# Minibinder design against a Frankiaceae recombinase catalytic domain

An isoleucine on a target loop, ringed by side chains of the starting binder, marks this site on a resolvase/invertase-type recombinase catalytic domain-containing protein from Frankiaceae. The binder has 63 residues. All structures and binding outcomes here are computed, and none comes from an experiment.

Target sequence: MPQTFYGYISLESDDETEIERLHDLLTAHAQAEGLTLSEILVDRNTPPGRIIRAGLTVILDALLRTEGCGVLIAGPHQFSSIPAVRRTIQREIESLGATVLVIPGTQTTQRFPLPNPA

Starting binder: QISEEEALRELRKMRYNRRFRRAVRRSAKESRRNGGGKKGDRTRYFDAAQVRKLRELFLEMEA

Here is the predicted structure of the unmutated complex.
């Protein structure tokens, strides 16, 4: 199991609140699982069909240079909402010897702050 | 709708283009400095100008 992960965040928009939420989700998961999170790469304003992305390129370049790394994403659609693009990105990452780890679950639960302990 | 073959072709262009990857790495170092707040140097963001320059560079090299 890889001990070092690169976090990846991709959004179609430039929603900084959502980016911070996803960043904190990745960080909390890595901490809870004892994973070393090396860097978190963020691609803003990225249409789901776009393949050439700066953050994704940094990750691919790092994987070409370093063995035994993983890529951590907050959900299955973070690579893309288009299934063909998502599968292709994941397959390419795995072909470089890296593990793709997806944080399980949905984003329907708000963990902090809880609305009211009433 | 982009196919798996088209997506793979695009990804492989990035993989084979060391000049492009080096340019992206350099831009990432600049992003780390610019985003050195509470999230520190662990998180890398790319602004619109950086993305535009990198995309133009990729298209130039592809030709």
């Amino acid at each position: 199991m890889p001990q070092t992960f690169y976090g990846y965040i991709s959004l179609e928009s430039d929603d900084e609140t959502e980016i911070e939420r996803l960043h904190d989700l990745l960080t909390a998961h890595a901490q809870a699982e004892g994973l070393t999170l090396s860097e978190i790469l963020v691609d803003r304003n990225t249409p789901p069909g776009r393949i050439i992305r700066a953050g994704l390129t940094v990750i691919l370049d790092a994987l070409l240079r370093t063995e035994g790394c993983g890529v951590l994403i907050a959900g299955p659609h973070q690579f893309s909402s288009i299934p063909a693009v998502r599968r292709t990105i994941q397959r390419e990452i795995e072909s470089l010897g890296a593990t793709v780890l997806v944080i399980p679950g949905t984003q329907t639960t708000q963990r902090f702050p809880l609305p009211n302990p009433a | 709708q982009i196919s798996e073959e088209e997506a793979l072709r695009e990804l492989r262009k990035m993989r084979y283009n060391r000049r492009f990857r080096r340019a992206v790495r350099r831009s990432a170092k600049e992003s780390r400095r610019n985003g050195g707040g509470k999230k520190g140097d662990r998180t890398r963001y790319f602004d619109a100008a950086q993305v535009r320059k990198l995309r133009e560079l990729f298209l130039e090299m592809e030709a």

That isoleucine is the target's Ile51. The binder's first two helices lie against its loop and the neighbouring target helices, while a short binder strand pairs with the target strand at Ile40 and Val42. Mutations always refer to the binder. Each design is built on and compared with the reference, the best design so far.

## L11Y + Y45Q

Carrying L11Y + Y45Q, the binder is predicted to bind far better than the starting design, and it becomes the reference. In the first helix, Leu11 touches the target's Ile51, Thr88, Ile89 and Glu92. Tyr11 keeps these, reaches Leu56 and Leu60, and hydrogen-bonds to the Ile51 backbone, suggesting a pocket with room for a ring and a polar tip. On the strand, Gln45 gives up tyrosine's contact with target Ile19 but hydrogen-bonds to target Arg44. This design cannot apportion the credit.

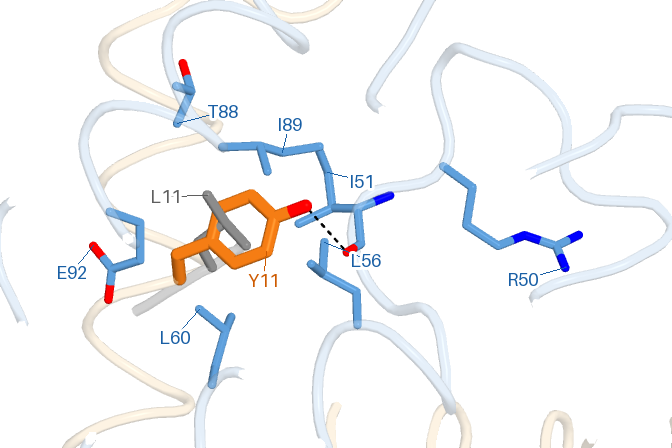
L11Y among target Ile51, Leu56, Leu60, Thr88, Ile89 and Glu92, with the old side chain gray, the new one orange and target residues blue. The close-ups each come from a single predicted structure, whose polar contacts are dashed; only those that persist from model to model count as bonds in the text.

## Q45H

The Q45H mutation leaves predicted affinity about the same, and the reference stays. Like glutamine, histidine rests against the target's Val42 and hydrogen-bonds to its Arg44, so either polar side chain seems adequate. Binder Phe46 gains backbone hydrogen bonds with no clear benefit.

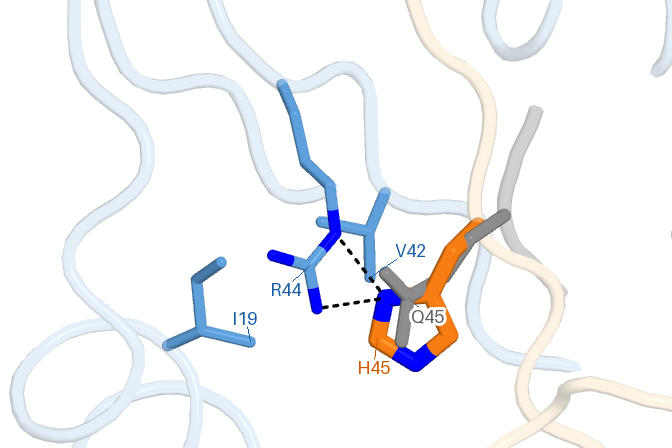
Q45H beside target Ile19, Val42 and Arg44.

## E4H + R25T + F46H

E4H + R25T + F46H severely impairs predicted binding and is dropped. No reliable bound arrangement emerges, so only the old contacts can be read. Binder Glu4 forms salt bridges with target Arg87 and Arg91, and binder Arg25 with target Asp61. Phe46 covers the target's Leu41, Ala54, Gly55 and Val58, a nonpolar patch that probably suits histidine less. Any of these changes could contribute.

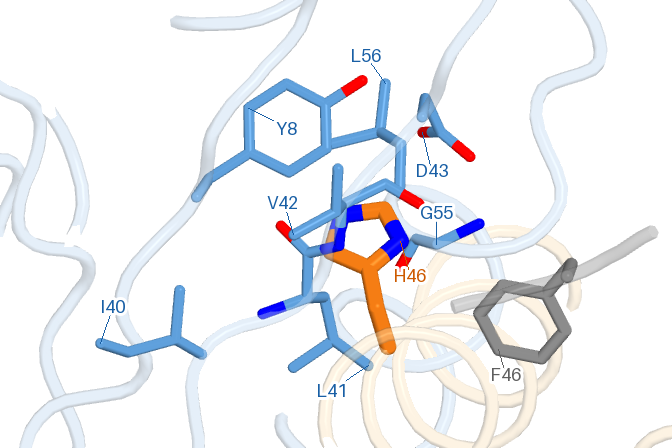
F46H laid onto the earlier design's pose, near target Leu41, Val42, Gly55 and Leu56.

## R15Y + R25Y

With R15Y + R25Y, predicted binding gets much worse, and the reference is unchanged. The binder's placement is too uncertain to give new contacts. In the reference, Arg15 pairs with target Glu92, hydrogen-bonds to Ser95 and lies along Leu64 and Leu96, while Arg25 pairs with target Asp61. Tyrosine cannot replace either positive charge, which may explain the loss.

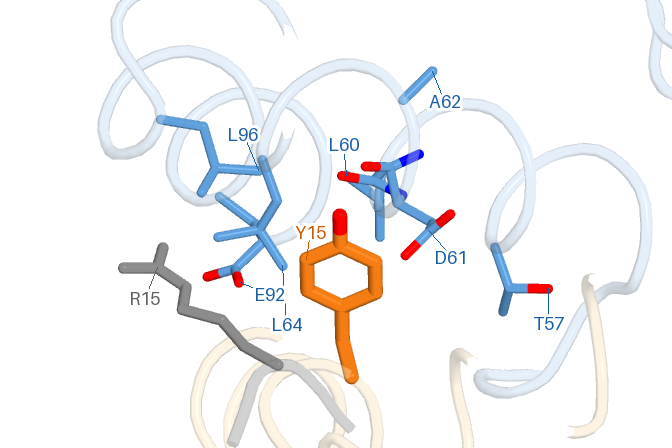
R15Y laid onto the earlier design's pose, near target Asp61, Leu64, Glu92 and Leu96.

## E4A

The binder bearing E4A is expected to engage the target far less tightly than the reference, so Glu4 stays. Alanine cannot form the first helix's salt bridges with target Arg87 and Arg91, and this mutation alone leaves the model without a dependable complex. The acidic side chain probably anchors this end of the helix.

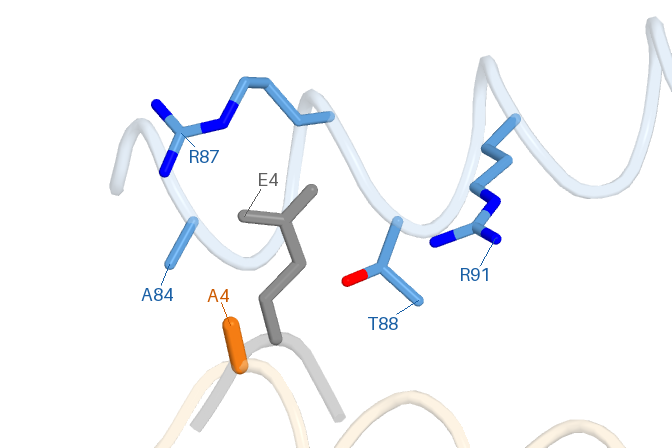
E4A near target Ala84, Arg87, Thr88 and Arg91.

## R15I

Carrying R15I, the binder is predicted to bind much worse than the reference, which retains Arg15. Isoleucine finds the target's Leu60 and Leu64 but loses Leu96, the Glu92 salt bridge and the Ser95 hydrogen bond. Together with the tyrosine design, this suggests that nonpolar contact is not enough here. Arginine offers both a long aliphatic stem and a charged tip.

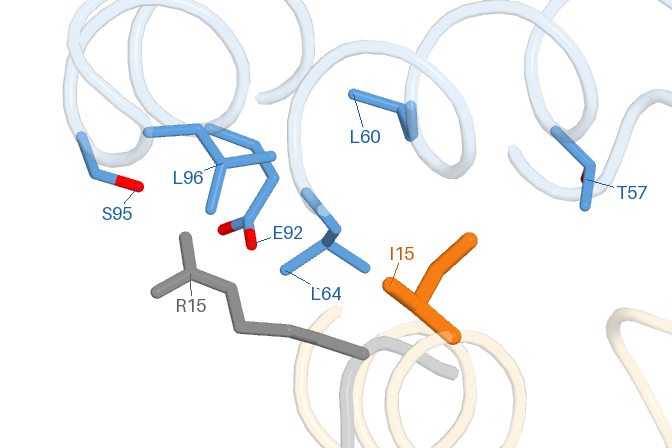
R15I among target Leu60, Leu64, Glu92, Ser95 and Leu96.

## T43M + R55E

The T43M + R55E pair boosts predicted affinity and becomes the reference. On the binder strand, Thr43 hydrogen-bonds to target His23. Methionine trades that bond for broader contact with the target's Ile19, His23, Ile40 and Val42. In the third helix, Arg55 sits close to the like-charged target Arg50, and glutamate turns this into a salt bridge while still touching target Ile52. Both changes make chemical sense, but neither is tested alone.

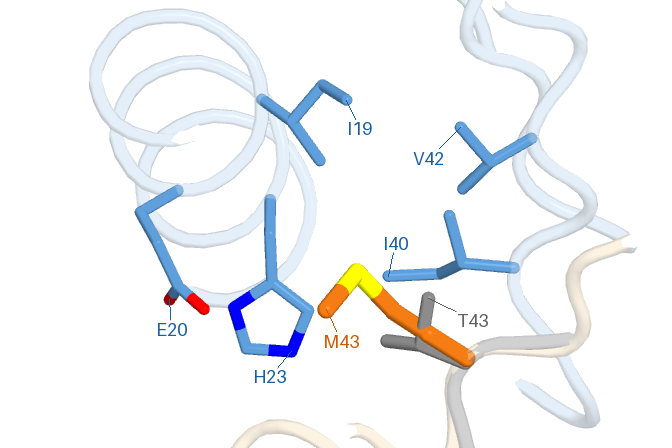
T43M against target Ile19, Glu20, His23, Ile40 and Val42.

## I2T + L8Q

I2T + L8Q impairs predicted binding and is not kept. Near the binder's N-terminus, Ile2 leans on target Ile51, whereas threonine makes no lasting contact. Leu8 only grazes the target's Thr88, Arg91 and Glu92, and glutamine is similarly marginal. Losing nonpolar cover over Ile51 is a plausible cause, though a cost at position 8 cannot be excluded.

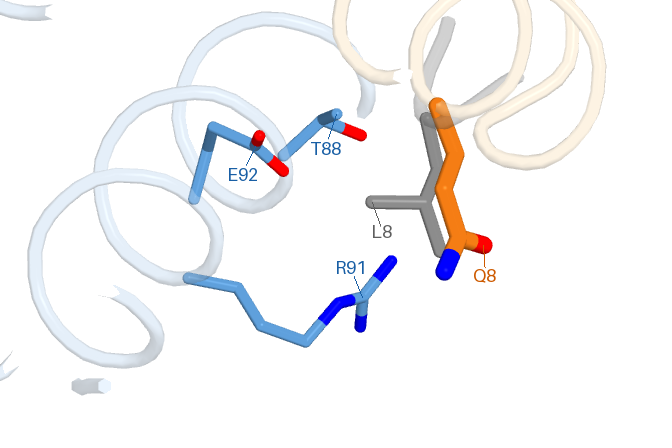
L8Q near target Thr88, Arg91 and Glu92.

## L8V

With L8V, modelled binding gets far worse, so Leu8 remains. Valine meets the target's Ala84 and Val85, away from leucine's neighbours. Meanwhile, binder Glu4 loses its salt bridges to target Arg87 and Arg91, and binder Ile2 leaves target Ile51. The first helix appears to sit differently, so leucine may help position it despite making little direct contact.

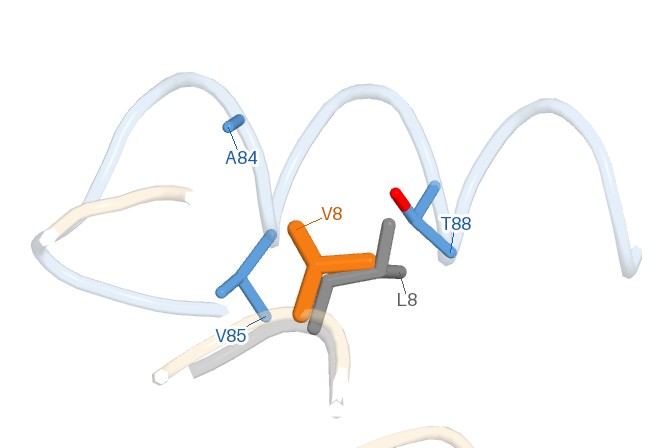
L8V near target Ala84, Val85 and Thr88, with the old binder laid onto the new pose.

## R44V

The binder bearing R44V is predicted to engage the target more tightly than the reference, and takes its place. Binder Arg44 forms a salt bridge with target Glu39. Valine gives this up but lies against the target's Glu39 and Leu41 and preserves the backbone hydrogen bonds to Ile40 and Val42. Its branched side chain favors strand geometry, which may outweigh the lost charge pair.

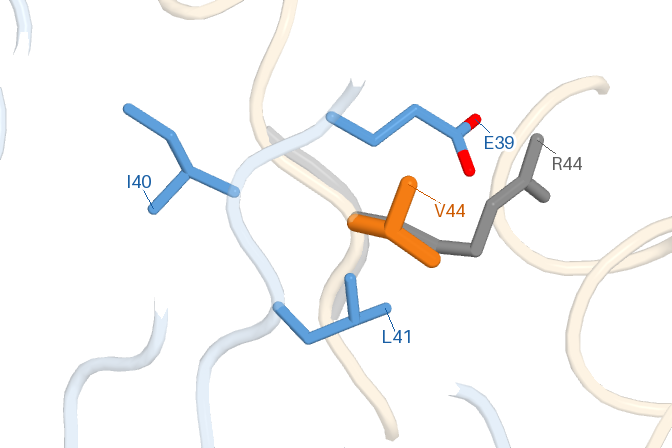
R44V beside target Glu39, Ile40 and Leu41.

## Y11L + V44Y

Carrying Y11L + V44Y, the binder is expected to bind far worse than the reference, and both mutations are discarded. Returning to Leu11 removes the hydrogen bond to the target's Ile51 backbone and the reach to Leu56 and Leu60. Tyr44 keeps the strand pairing and adds a hydrogen bond to target Glu39. The contacts point to position 11, although the bulkier residue at 44 may also cost something.

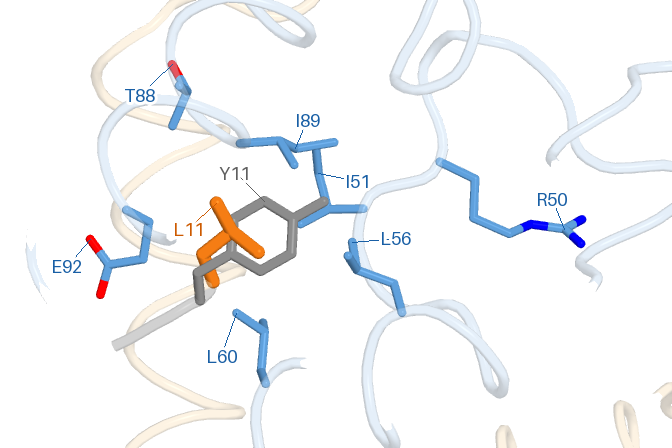
Y11L among target Ile51, Leu56, Leu60, Thr88, Ile89 and Glu92.

## Y16E + R52E

The Y16E + R52E pair compromises predicted affinity, and the reference stands. Neither binder position, in the first and third helices respectively, touches the target consistently before or after mutation. The contacts do not explain the result. An effect on the binder's fold or net charge is possible.

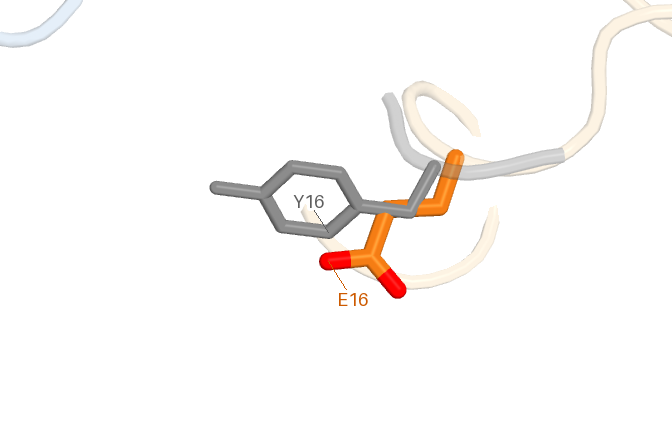
Y16E, with no target residue close enough to be drawn.

## A7M + Y11L + M14A

A7M + Y11L + M14A weakens computed binding and is set aside. All three lie in the first helix. Met7 extends alanine's contact with target Thr88 to Ile51, Ala84 and Val85. However, Leu11 again lacks tyrosine's hydrogen bond and reach, and Ala14 scarcely meets target Ile52, which Met14 covers. The added bulk at position 7 apparently does not compensate, though its own effect is unknown.

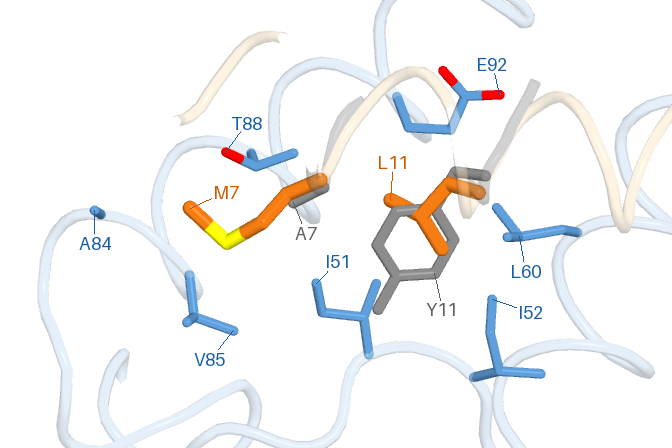
Y11L and A7M near target Ile51, Leu60, Ala84, Val85, Thr88 and Glu92.

## M14L + F20Y

With M14L + F20Y, predicted binding stays about where it was, and the reference is retained. Originally, Met14 in the first helix touches target Ile52, and Phe20 in the second touches target Thr57. Leu14 and Tyr20 each touch both, while some contacts elsewhere slip, including binder Arg15 with target Leu96. This surface seems to tolerate conservative swaps.

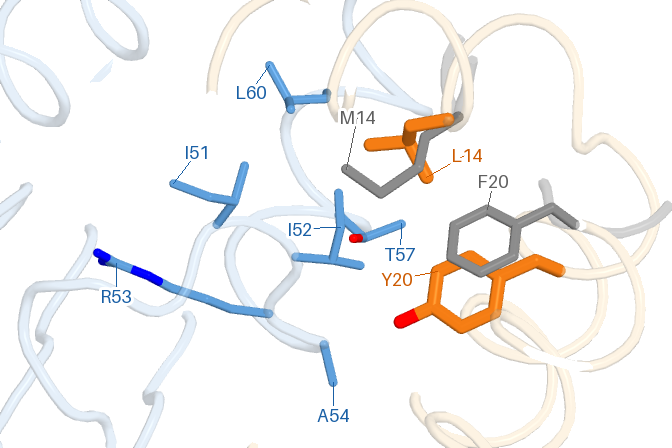
M14L and F20Y near target Ile52, Ala54, Thr57 and Leu60.

## V44A + L54D

The binder bearing V44A + L54D is modelled to engage the target much less tightly than the reference, and is not carried forward. Ala44 keeps the strand's backbone bonds but loses contact with target Glu39 and Leu41. In the third helix, Leu54 touches target Ala54, while aspartate makes no persistent contact. Binder Tyr11 also loses its bond to the target's Ile51 backbone. Weaker packing at either mutated position could unsettle the wider interface.

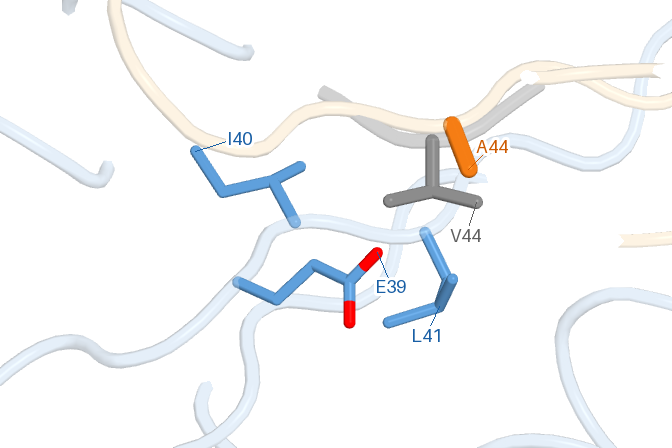
V44A beside target Glu39, Ile40 and Leu41.

## S31A + R42S + V51S

Carrying S31A + R42S + V51S, the binder is predicted to bind better than the reference and replaces it. Position 31, in the second helix, has no stable target contact with either side chain. Just before the strand, Ser42 sheds arginine's packing along target Leu37 to Ile40 but keeps the backbone bond to Ile40. In the third helix, Val51 only brushes the target, whereas Ser51 meets target Arg53 and hydrogen-bonds to the target's Ala54 backbone. That bond may help, as may a backbone bond gained between binder Phe46 and target Val42, but no mutation is isolated.

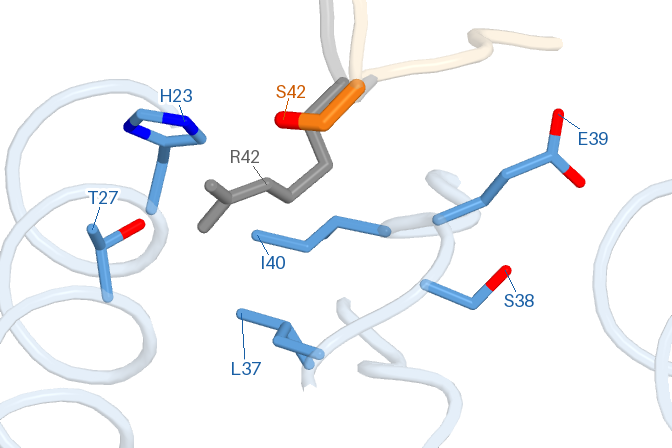
R42S near target His23, Leu37, Ser38, Glu39 and Ile40.

## The resulting binder

The best design overall carries L11Y + S31A + R42S + T43M + R44V + Y45Q + V51S + R55E. It is predicted to bind far better than the starting design, with a confidently modelled interface.

Final binder: QISEEEALREYRKMRYNRRFRRAVRRSAKEARRNGGGKKGDSMVQFDAAQSRKLEELFLEMEA

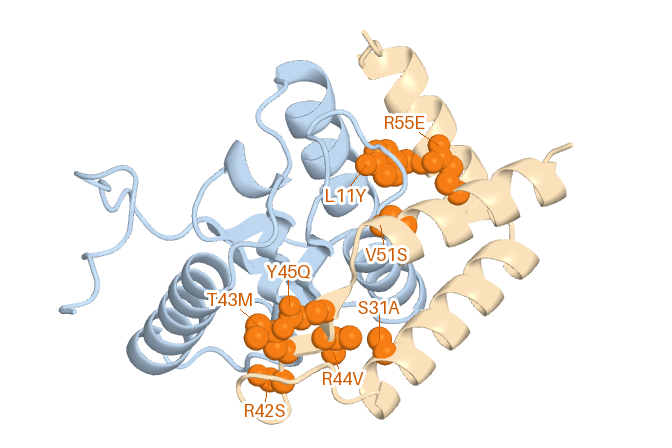
The whole final complex, with the target pale blue, the binder pale orange and side chains that differ from the start as orange spheres.

## What this target wants from a binder

Along the binder's first helix, the predictions favor an acid at position 4, facing target Arg87 and Arg91, leucine at 8, and arginine at 15, spanning target Leu64, Glu92 and Ser95. Single mutations support each of these. Tyrosine at 11, filling the pocket beside target Ile51 and bonding to its backbone, is supported repeatedly, though always alongside other mutations.

On the strand, they favor intact backbone pairing with target Ile40 and Val42, valine at 44, and glutamine or histidine at 45. Evidence from combined mutations also points to methionine at 43, glutamate at 55 opposite target Arg50, and perhaps serine at 51. It likewise supports keeping Arg25 opposite target Asp61 and nonpolar side chains at 2, 14, 46 and 54.

The predictions argue against removing the charges at 4 or 15, returning 11 to leucine, or making those nonpolar positions polar. Residues with little or no target contact also need care, since mutations at 8, and at 16 and 52 together, lower predicted binding.